# Designing a minibinder against the nitroimidazole reductase NimA

NimA is a bacterial nitroimidazole reductase from the pyridoxamine 5'-phosphate oxidase superfamily.

Target sequence: MRKDVTDDPAIVAEVLRAAEFMSLAVQDAQGLYCVPVNFACRDGVLFFHSAKKGRKIEALRRAEAAGTSVAFSAATDLKVKTGDKACQWGYTFRCVLGSGTVRELSDPAEARAGLGVIMAKYAGSDDFPYDEGILTKTAVLALRVGQATARLKLA

The site on the target includes an exposed stretch around E20, F21, P36 and N38, a largely hydrophobic surface running from L115 through F128 to I134, and the lysines K52, K53, K56 and K137.

The binder has 92 residues and starts as: GDDIRKALELVRQAQENDDEEAADEAEKLLLEIYKNADDDDDDDDDISFEEVPVNGKTKVMVVSGNNLFLFVMILKAIIEKAKKSIRKKKKQ

A model of the two together, with the target as the first chain:
């Protein structure tokens, strides 16, 4: 394994905590479908939401039914490194590449808990009244990470 | 599109300027967005990356088509916190 690559769960989790969105890659009948989503990570699970209709949710339900892996990538802290000479130019970043199995959260208590994880990341608190109708309007999904590596290029 | 950006600017004004009128206006606009939102993004190429102000920090949200339910819920939560903070400052 390269010196700047690790599978340490704590490092993977920290990069996933810091990254603001991820790209999901899912196979469907039309081919590969790759889309950015907001997500929040807790205990090796990536929670995200989707519309209840459309290509994205249909591909995810197919992957769940077939037990096939869904791939993801997330990057954060991207900065151009500059210098007086071209050879000094580059990028610093942190990123995770991974895959796992997806599940749509049909149990309302589970779905509300997943929304809470997302709300904590993007709203700063999961302590707020839910609109009880939200779960009829949006799907909540969990991707259980099966395999992930982090790359930290800090200089 | 334009209504989302108006709502975000009003949220920013509420937080930065302790502006309860901006917070109330943002809440009204978010309610209209929620009412008109759609649970279908099948053919939606209209993905945008929106900066959302959260407690003096900026988060990036991926906003897709007319499926805006969770996005509105997040902004609503942010507004509620801003209104509570503004009201506490007025009592002091």
């Amino acid at each position: 394994m390269r010196k700047d690559v690790t599978d340490d769960p704590a490092i993977v989790a920290e990069v996933l905590r810091a990254a603001e969105f991820m790209s999901l890659a899912v196979q469907d009948a039309q081919g590969l479908y790759c889309v950015p989503v907001n997500f929040a990570c807790r205990d090796g699970v990536l929670f995200f939401h989707s519309a209840k209709k459309g290509r994205k949710i249909e591909a995810l339900r197919r992957a769940e039914a077939a037990g096939t892996s869904v791939a993801f990538s997330a990057a954060t802290d991207l900065k151009v490194k500059t210098g007086d000479k071209a050879c000094q130019w580059g990028y610093t970043f942190r990123c995770v590449l991974g895959s796992g199995t997806v599940r749509e959260l049909s149990d309302p208590a589970e779905a509300r808990a997943g929304l809470g994880v997302i709300m904590a990341k993007y709203a700063g608190s999961d302590d707020f009244p839910y609109d009880e109708g939200i779960l009829t309007k949006t799907a909540v999904l969990a991707l259980r990470v099966g395999q992930a590596t982090a790359r930290l290029k800090l200089a | 599109g334009d209504d989302i950006r108006k709502a975000l600017e009003l949220v920013r004004q509420a937080q930065e300027n302790d502006d309860e009128e901006a917070a109330d206006e943002a809440e009204k606009l978010l309610l209209e967005i929620y009412k008109n939102a759609d649970d279908d993004d099948d053919d939606d190429d209209d993905i945008s990356f929106e900066e959302v102000p959260v407690n003096g920090k900026t988060k990036v949200m991926v906003v897709s088509g007319n499926n805006l339910f969770l996005f509105v819920m997040i902004l609503k939560a942010i507004i509620e916190k801003a209104k509570k903070s503004i009201r506490k400052k007025k009592k002091q």

Each candidate adds a few swaps to the binder and is compared with the reference, the best design so far. Every structure and outcome here is a computed prediction, untested by experiment.

## D41P, K59P and M61W

When these swaps enter the starting design, predicted binding declines. Binder D41 has a salt bridge to target K56, which proline cannot form. The new W61 trades target N38 for Y122, and P59 rests against target E20. Proline also removes a backbone NH from the binder's second strand, another possible cost.

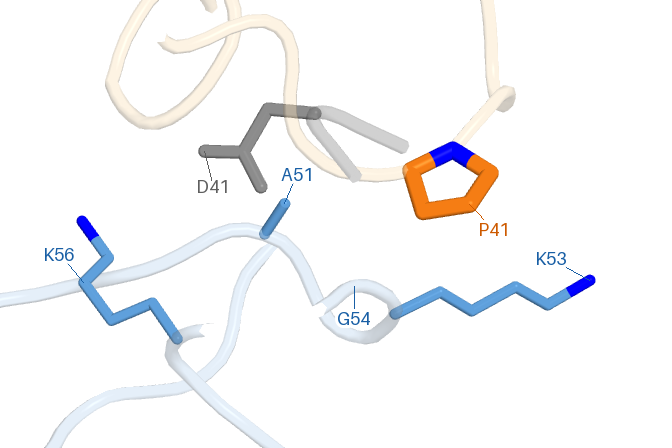
D41P near target A51, K53, G54 and K56, with the old side chain gray, the new one orange and target residues blue. Only one of the repeated predictions is pictured each time, with dashes for its possible hydrogen bonds; the description keeps to bonds found in a majority of the models.

## Y34H, T58M and N67Y

This variant has lower predicted affinity than the reference. Binder Y34 hydrogen-bonds to target D131 and lies against K137, while histidine keeps neither contact. M58, like the threonine before it, only grazes target E20. Y67 reaches beyond target A51 to H49 and S50 and hydrogen-bonds to K137 and T138, but the extra contact does not yield a better design.

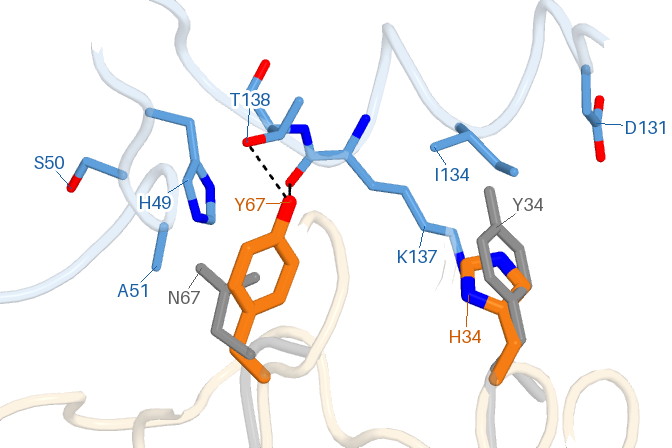
N67Y and Y34H with target H49, A51, D131, K137 and T138.

## V60L, M61R and I74R

These changes seem to hurt predicted binding badly. The model cannot place the binder with confidence, so there are no new contacts to read. In the reference, binder V60 and M61 lie along target N38, and I74 sits against target M119, Y122 and A123. Putting a charged arginine on that greasy patch is a plausible cause.

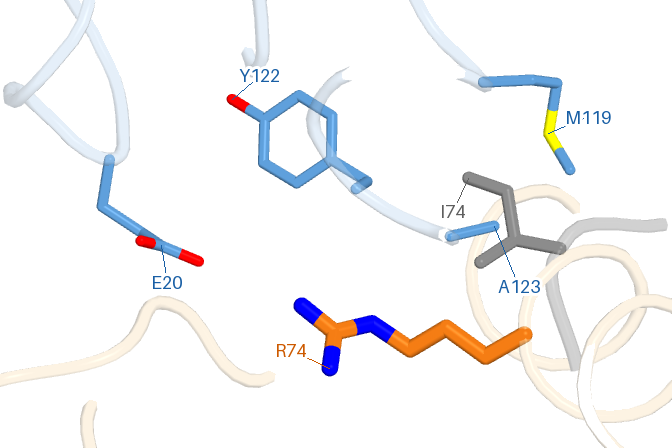
I74R with target E20, M119, Y122 and A123.

## V60Y, F69M and A77I

Per the model, binding moves sharply downward, again without a reliable pose. The swaps disturb binder V60 against target F21, F69 against target I134 and K137, and A77 against target F128. Two add bulk and one removes a ring, and their effects cannot be separated.

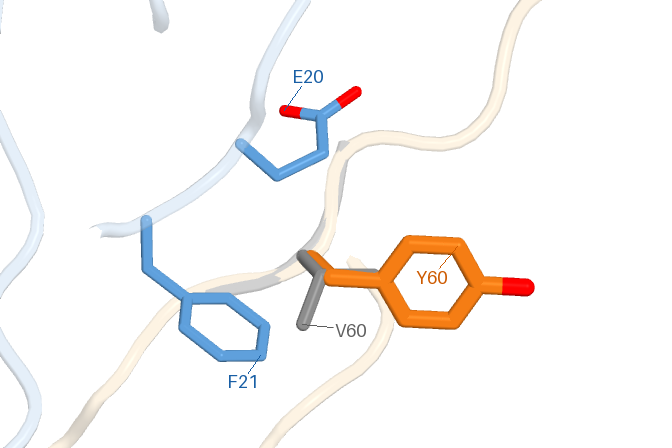
V60Y beside target E20 and F21.

## D41E, F49T and K59R

With these swaps in the reference, computed binding weakens. Binder F49 covers target F21 and P36, and the smaller, more polar threonine loses both. E41 keeps the negative charge but loses the bridge to target K56. R59 gains a salt bridge with target E20 and a hydrogen bond to the K121 backbone, though it also approaches that lysine's positive charge.

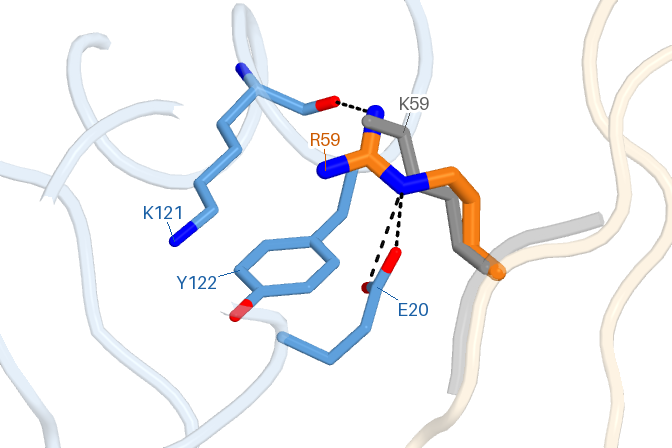
K59R with target E20, K121 and Y122.

## Y34Q, M61I and S64P

This variant shows a large rise in predicted affinity and becomes the reference. Binder position 61 shifts from target N38 to the ring of Y122, and isoleucine's branched side chain generally suits a strand. Q34 gives up the tyrosine's contacts, and P64 only brushes target K56.

In the binder's acidic loop, D42 now hydrogen-bonds to target S50, and D44 pairs with target K56. The gain may reflect a better-seated binder, though no single swap can claim it.

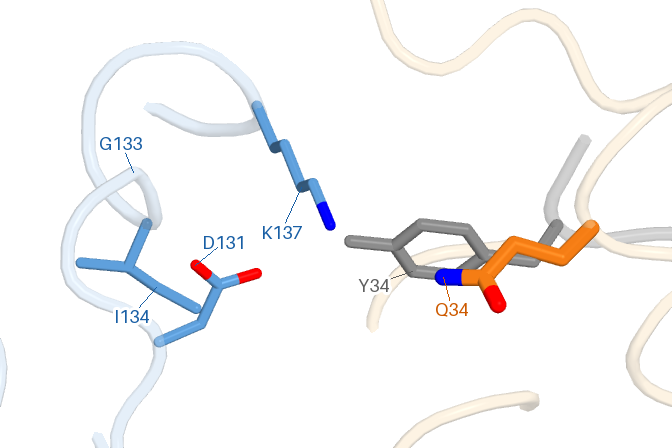
Y34Q near target D131, G133, I134 and K137.

## Q34D, F49E and K81L

These changes appear to do severe harm to modelled binding. D34 gains a salt bridge with target K137, and L81 settles against target S125, which the lysine only skimmed. But E49 abandons target F21 and P36, a nonpolar surface ill suited to a carboxylate. The whole binder shifts, and its D42 loses hold of target S50 and A51.

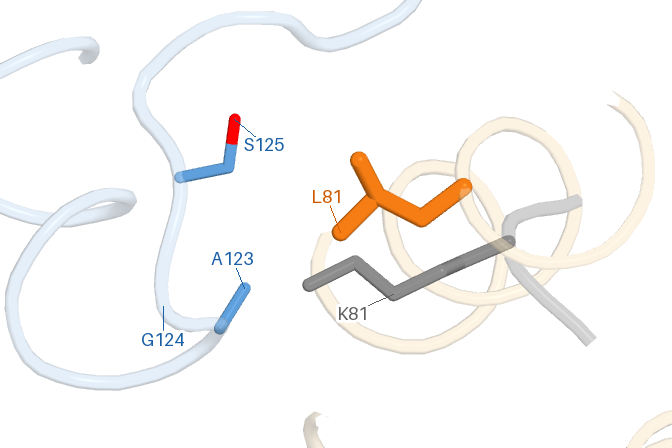
K81L beside target A123, G124 and S125.

## F49V, T58N and F69L

Predicted binding falls far below the reference. Binder F69 spans target H49, L115, I134, K137 and T138, whereas leucine retains only K137. V49 loses target F21 and P36, and N58 loses a faint touch on target E20. Shrinking both aromatic side chains probably leaves too much surface uncovered.

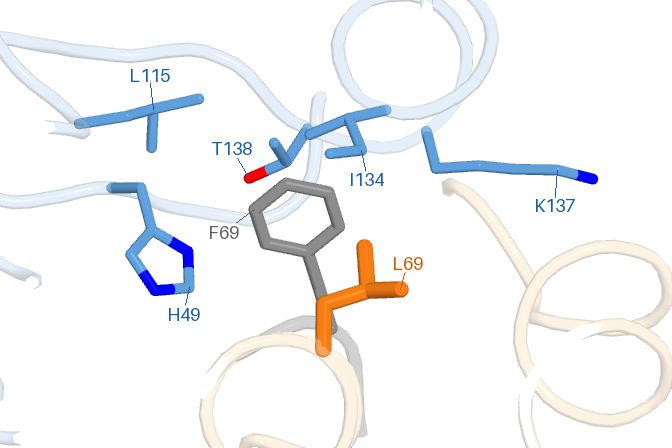
F69L with target H49, L115, I134, K137 and T138.

## K59R and E80Y

When this pair is introduced, predicted binding improves, and both swaps carry forward. R59 keeps the lysine's contacts with the target's K121 backbone and Y122, and adds a salt bridge to E20. Binder E80 has no stable partner, but tyrosine lies against target F128 and P129, a good surface for a ring.

K59R also appears in the weaker candidate with D41E and F49T, a reminder that a group's outcome says little about any one member.

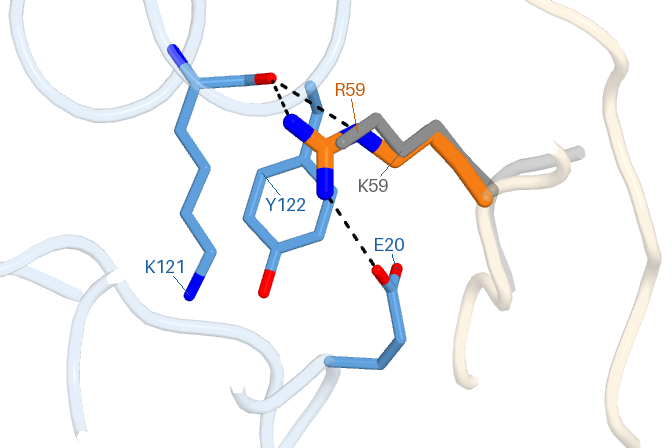
K59R next to target E20, K121 and Y122.

## A37I, D39P and E50I

This variant has higher predicted affinity and takes over as the reference. Unlike the alanine, I37 leans on target K137 and hydrogen-bonds to it through the backbone. Binder D39 touches only K137, while P39 also rests on target K52 and T136 and makes a backbone hydrogen bond with K52. Proline may steady the loop in a useful shape. Position 50 has no lasting target contact before or after.

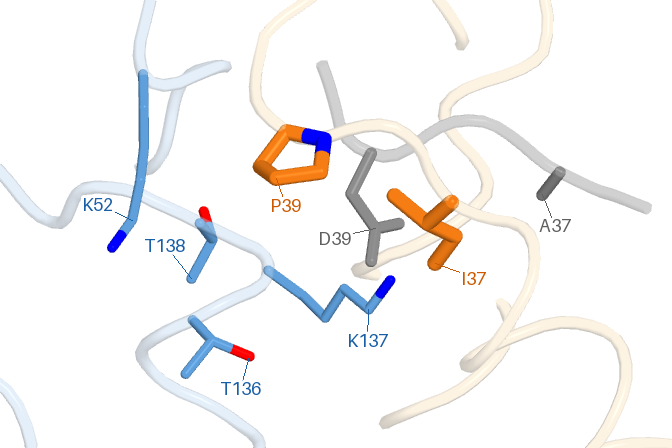
D39P and A37I with target K52, T136, K137 and T138.

## R59H and V60S

These changes seem to do little to predicted binding, so the reference stays. H59 replaces the salt bridge to target E20 with a hydrogen bond and still touches Y122. S60 loses target F21 but keeps the backbone hydrogen bonds to E20 and N38. This suggests that the backbone does much of the work at binder position 60.

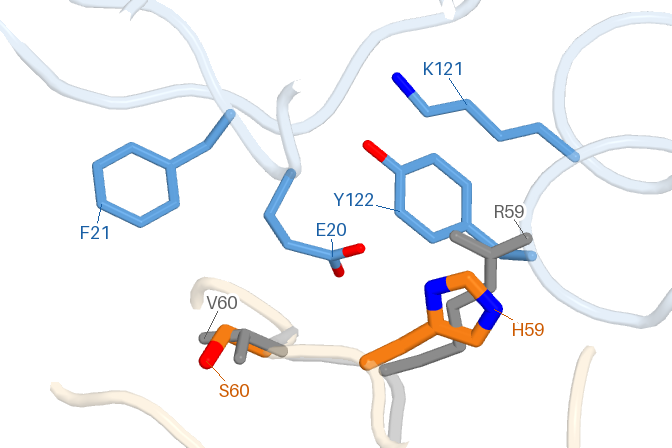
V60S and R59H with target E20, F21, K121 and Y122.

## V60Y, V62H and F69S

Per the model, binding moves downward. Y60 preserves the valine's contacts, so tyrosine can fit here. H62 hydrogen-bonds to the target's P36 backbone but gives up valine's packing against F21, P36 and N38. S69 keeps only target I134 and T138 from the ring's broad footprint. Lost hydrophobic contact at binder positions 62 and 69 is the likelier cost.

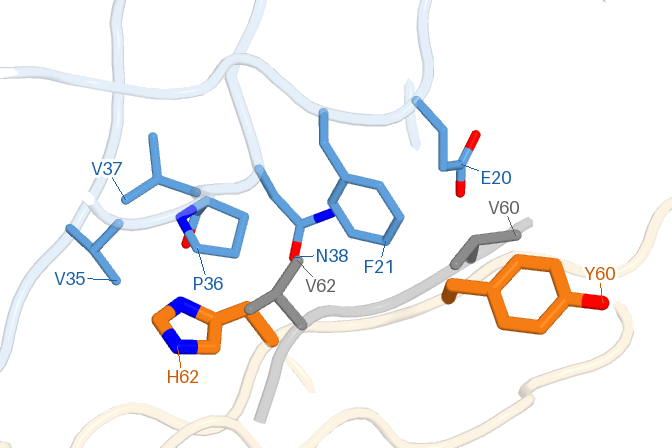
V62H and V60Y along target E20, F21, P36 and N38.

## F49I, L70T and A77L

With these swaps added, computed binding declines. I49 no longer reaches target F21. Binder L70 nestles among target N38, H49 and Y122, while threonine offers just a hydrogen bond to H49. L77 extends beyond target F128 to A123 and S125, but any benefit is outweighed, and the added bulk could itself be a burden.

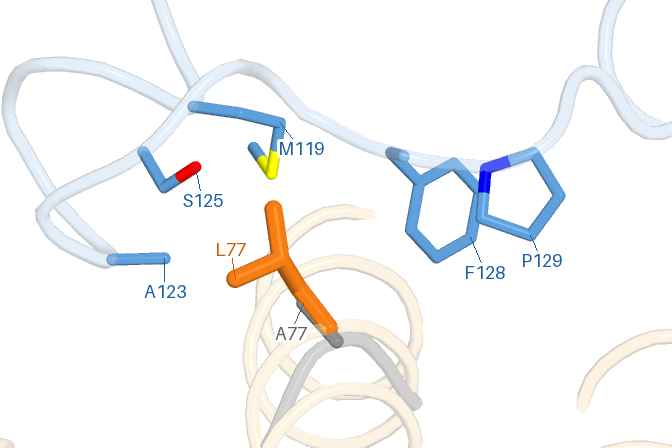
A77L with target M119, A123, S125, F128 and P129.

## K35E and Y80R

This variant roughly matches the reference in predicted affinity and is not kept. Binder position 35 hydrogen-bonds to target K137 through its backbone, and that bond survives the charge reversal. R80 lies against target F128 and P129 and turns the tyrosine's contact with D127 into a salt bridge, apparently an even trade.

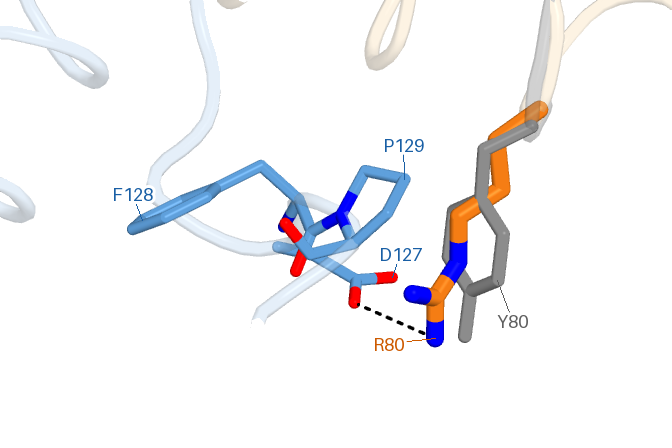
Y80R with target D127, F128 and P129.

## P39Q, F69L and A77I

These changes seem to hurt modelled binding. Q39 loses proline's backbone bond to target K52 and only skims T136 and K137. L69 holds target I134 and T138 but lets go of H49, L115 and K137. I77 adds target M119, A123 and S125 to the alanine's contact with F128, without rescuing the candidate.

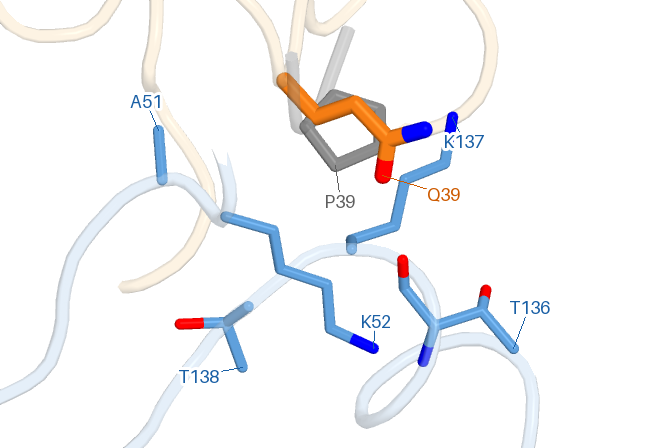
P39Q near target A51, K52, T136, K137 and T138.

## F49A, N67Q and L70M

Predicted binding drops steeply. A49 leaves target F21, Q67 loses a faint contact with target A51, and M70 exchanges target N38 for I118. Binder V60, though unchanged, loses its packing on target E20 and F21 and its backbone bond to E20. The swaps may therefore loosen the strand's grip beyond their own positions.

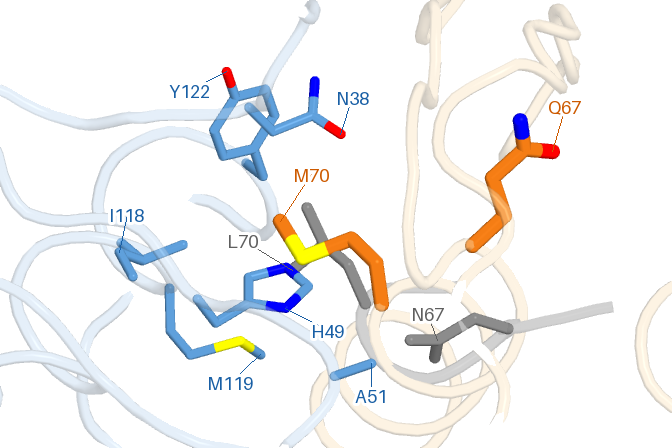
L70M and N67Q with target N38, H49, A51, I118 and Y122.

## F49I and K76N

When these swaps are introduced, predicted binding holds steady, and the reference is unchanged. I49 again loses target F21, while binder position 76 just grazes target P129 either way. The ring at 49 thus appears dispensable in this design, which points to L70T or A77L as the trouble in the earlier F49I candidate.

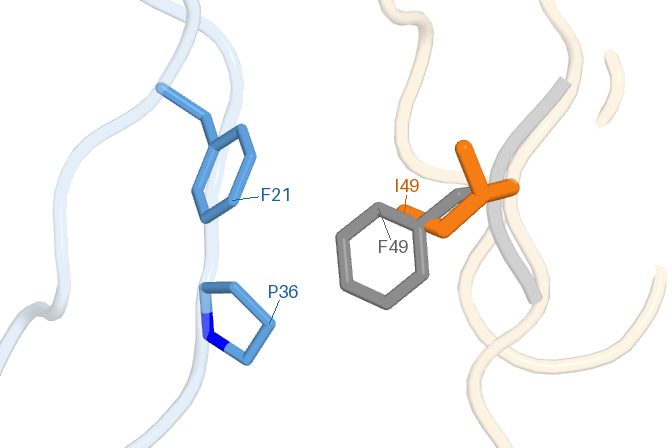
F49I beside target F21 and P36.

## F69A, M73Q and Y80K

This variant has lower predicted affinity than the reference. A69 loses target H49, L115 and K137. Q73 loses the methionine's contact with target F128 and brings a polar amide against M119 and I134. K80 forms a salt bridge with target D127, much as arginine does, so the stripped hydrophobic face of the helix is the more likely cause.

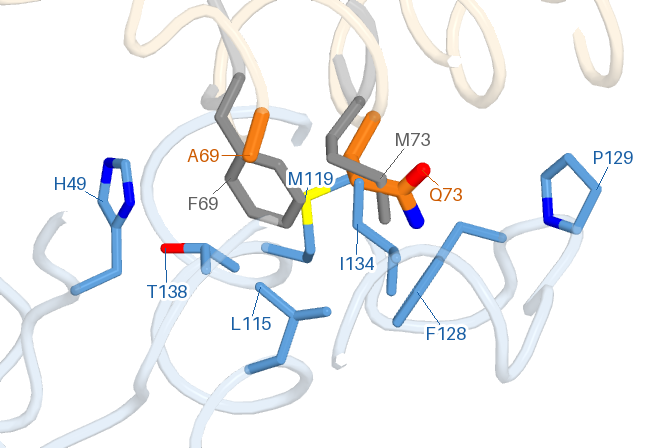
F69A and M73Q with target H49, L115, M119, F128 and I134.

## The best design

The best design combines Y34Q, M61I and S64P with K59R and E80Y, then A37I, D39P and E50I. Its predicted binding is far better than that of the start, and its interface is modelled with confidence.

Final sequence: GDDIRKALELVRQAQENDDEEAADEAEKLLLEIQKNIDPDDDDDDDISFIEVPVNGKTRVIVVPGNNLFLFVMILKAIIYKAKKSIRKKKKQ

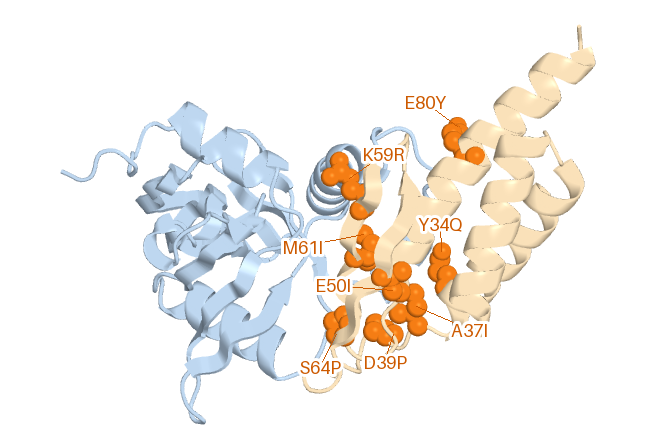
The final complex, with the target pale blue, the binder pale orange and side chains that differ from the start as orange spheres.

## What NimA wants from a binder

The predictions favor a hydrophobic face on the binder's third helix, with F69, L70, M73 and I74 covering the target around H49, M119, Y122 and I134. Every candidate that replaces one of these fares worse, as does every one that enlarges A77, though always alongside other swaps. At binder position 80, tyrosine or arginine suits target D127 and P129.

They also favor a strand whose backbone hydrogen-bonds to target E20 and N38 through binder positions 60 and 62. The side chain at 60 can vary, while compact hydrophobic residues fit at 61 and 62. Arginine or histidine at 59 can engage target E20. At binder position 49, phenylalanine or isoleucine is tolerated, whereas smaller or polar residues appear only in weaker candidates.

In the binder's loop, the favored arrangement has I37 and P39 against target K137, with aspartates at 40, 42 and 44 facing target K53 and K56. The predictions argue against putting charge on the hydrophobic patches, shrinking F69, or trading broad nonpolar packing for a lone hydrogen bond.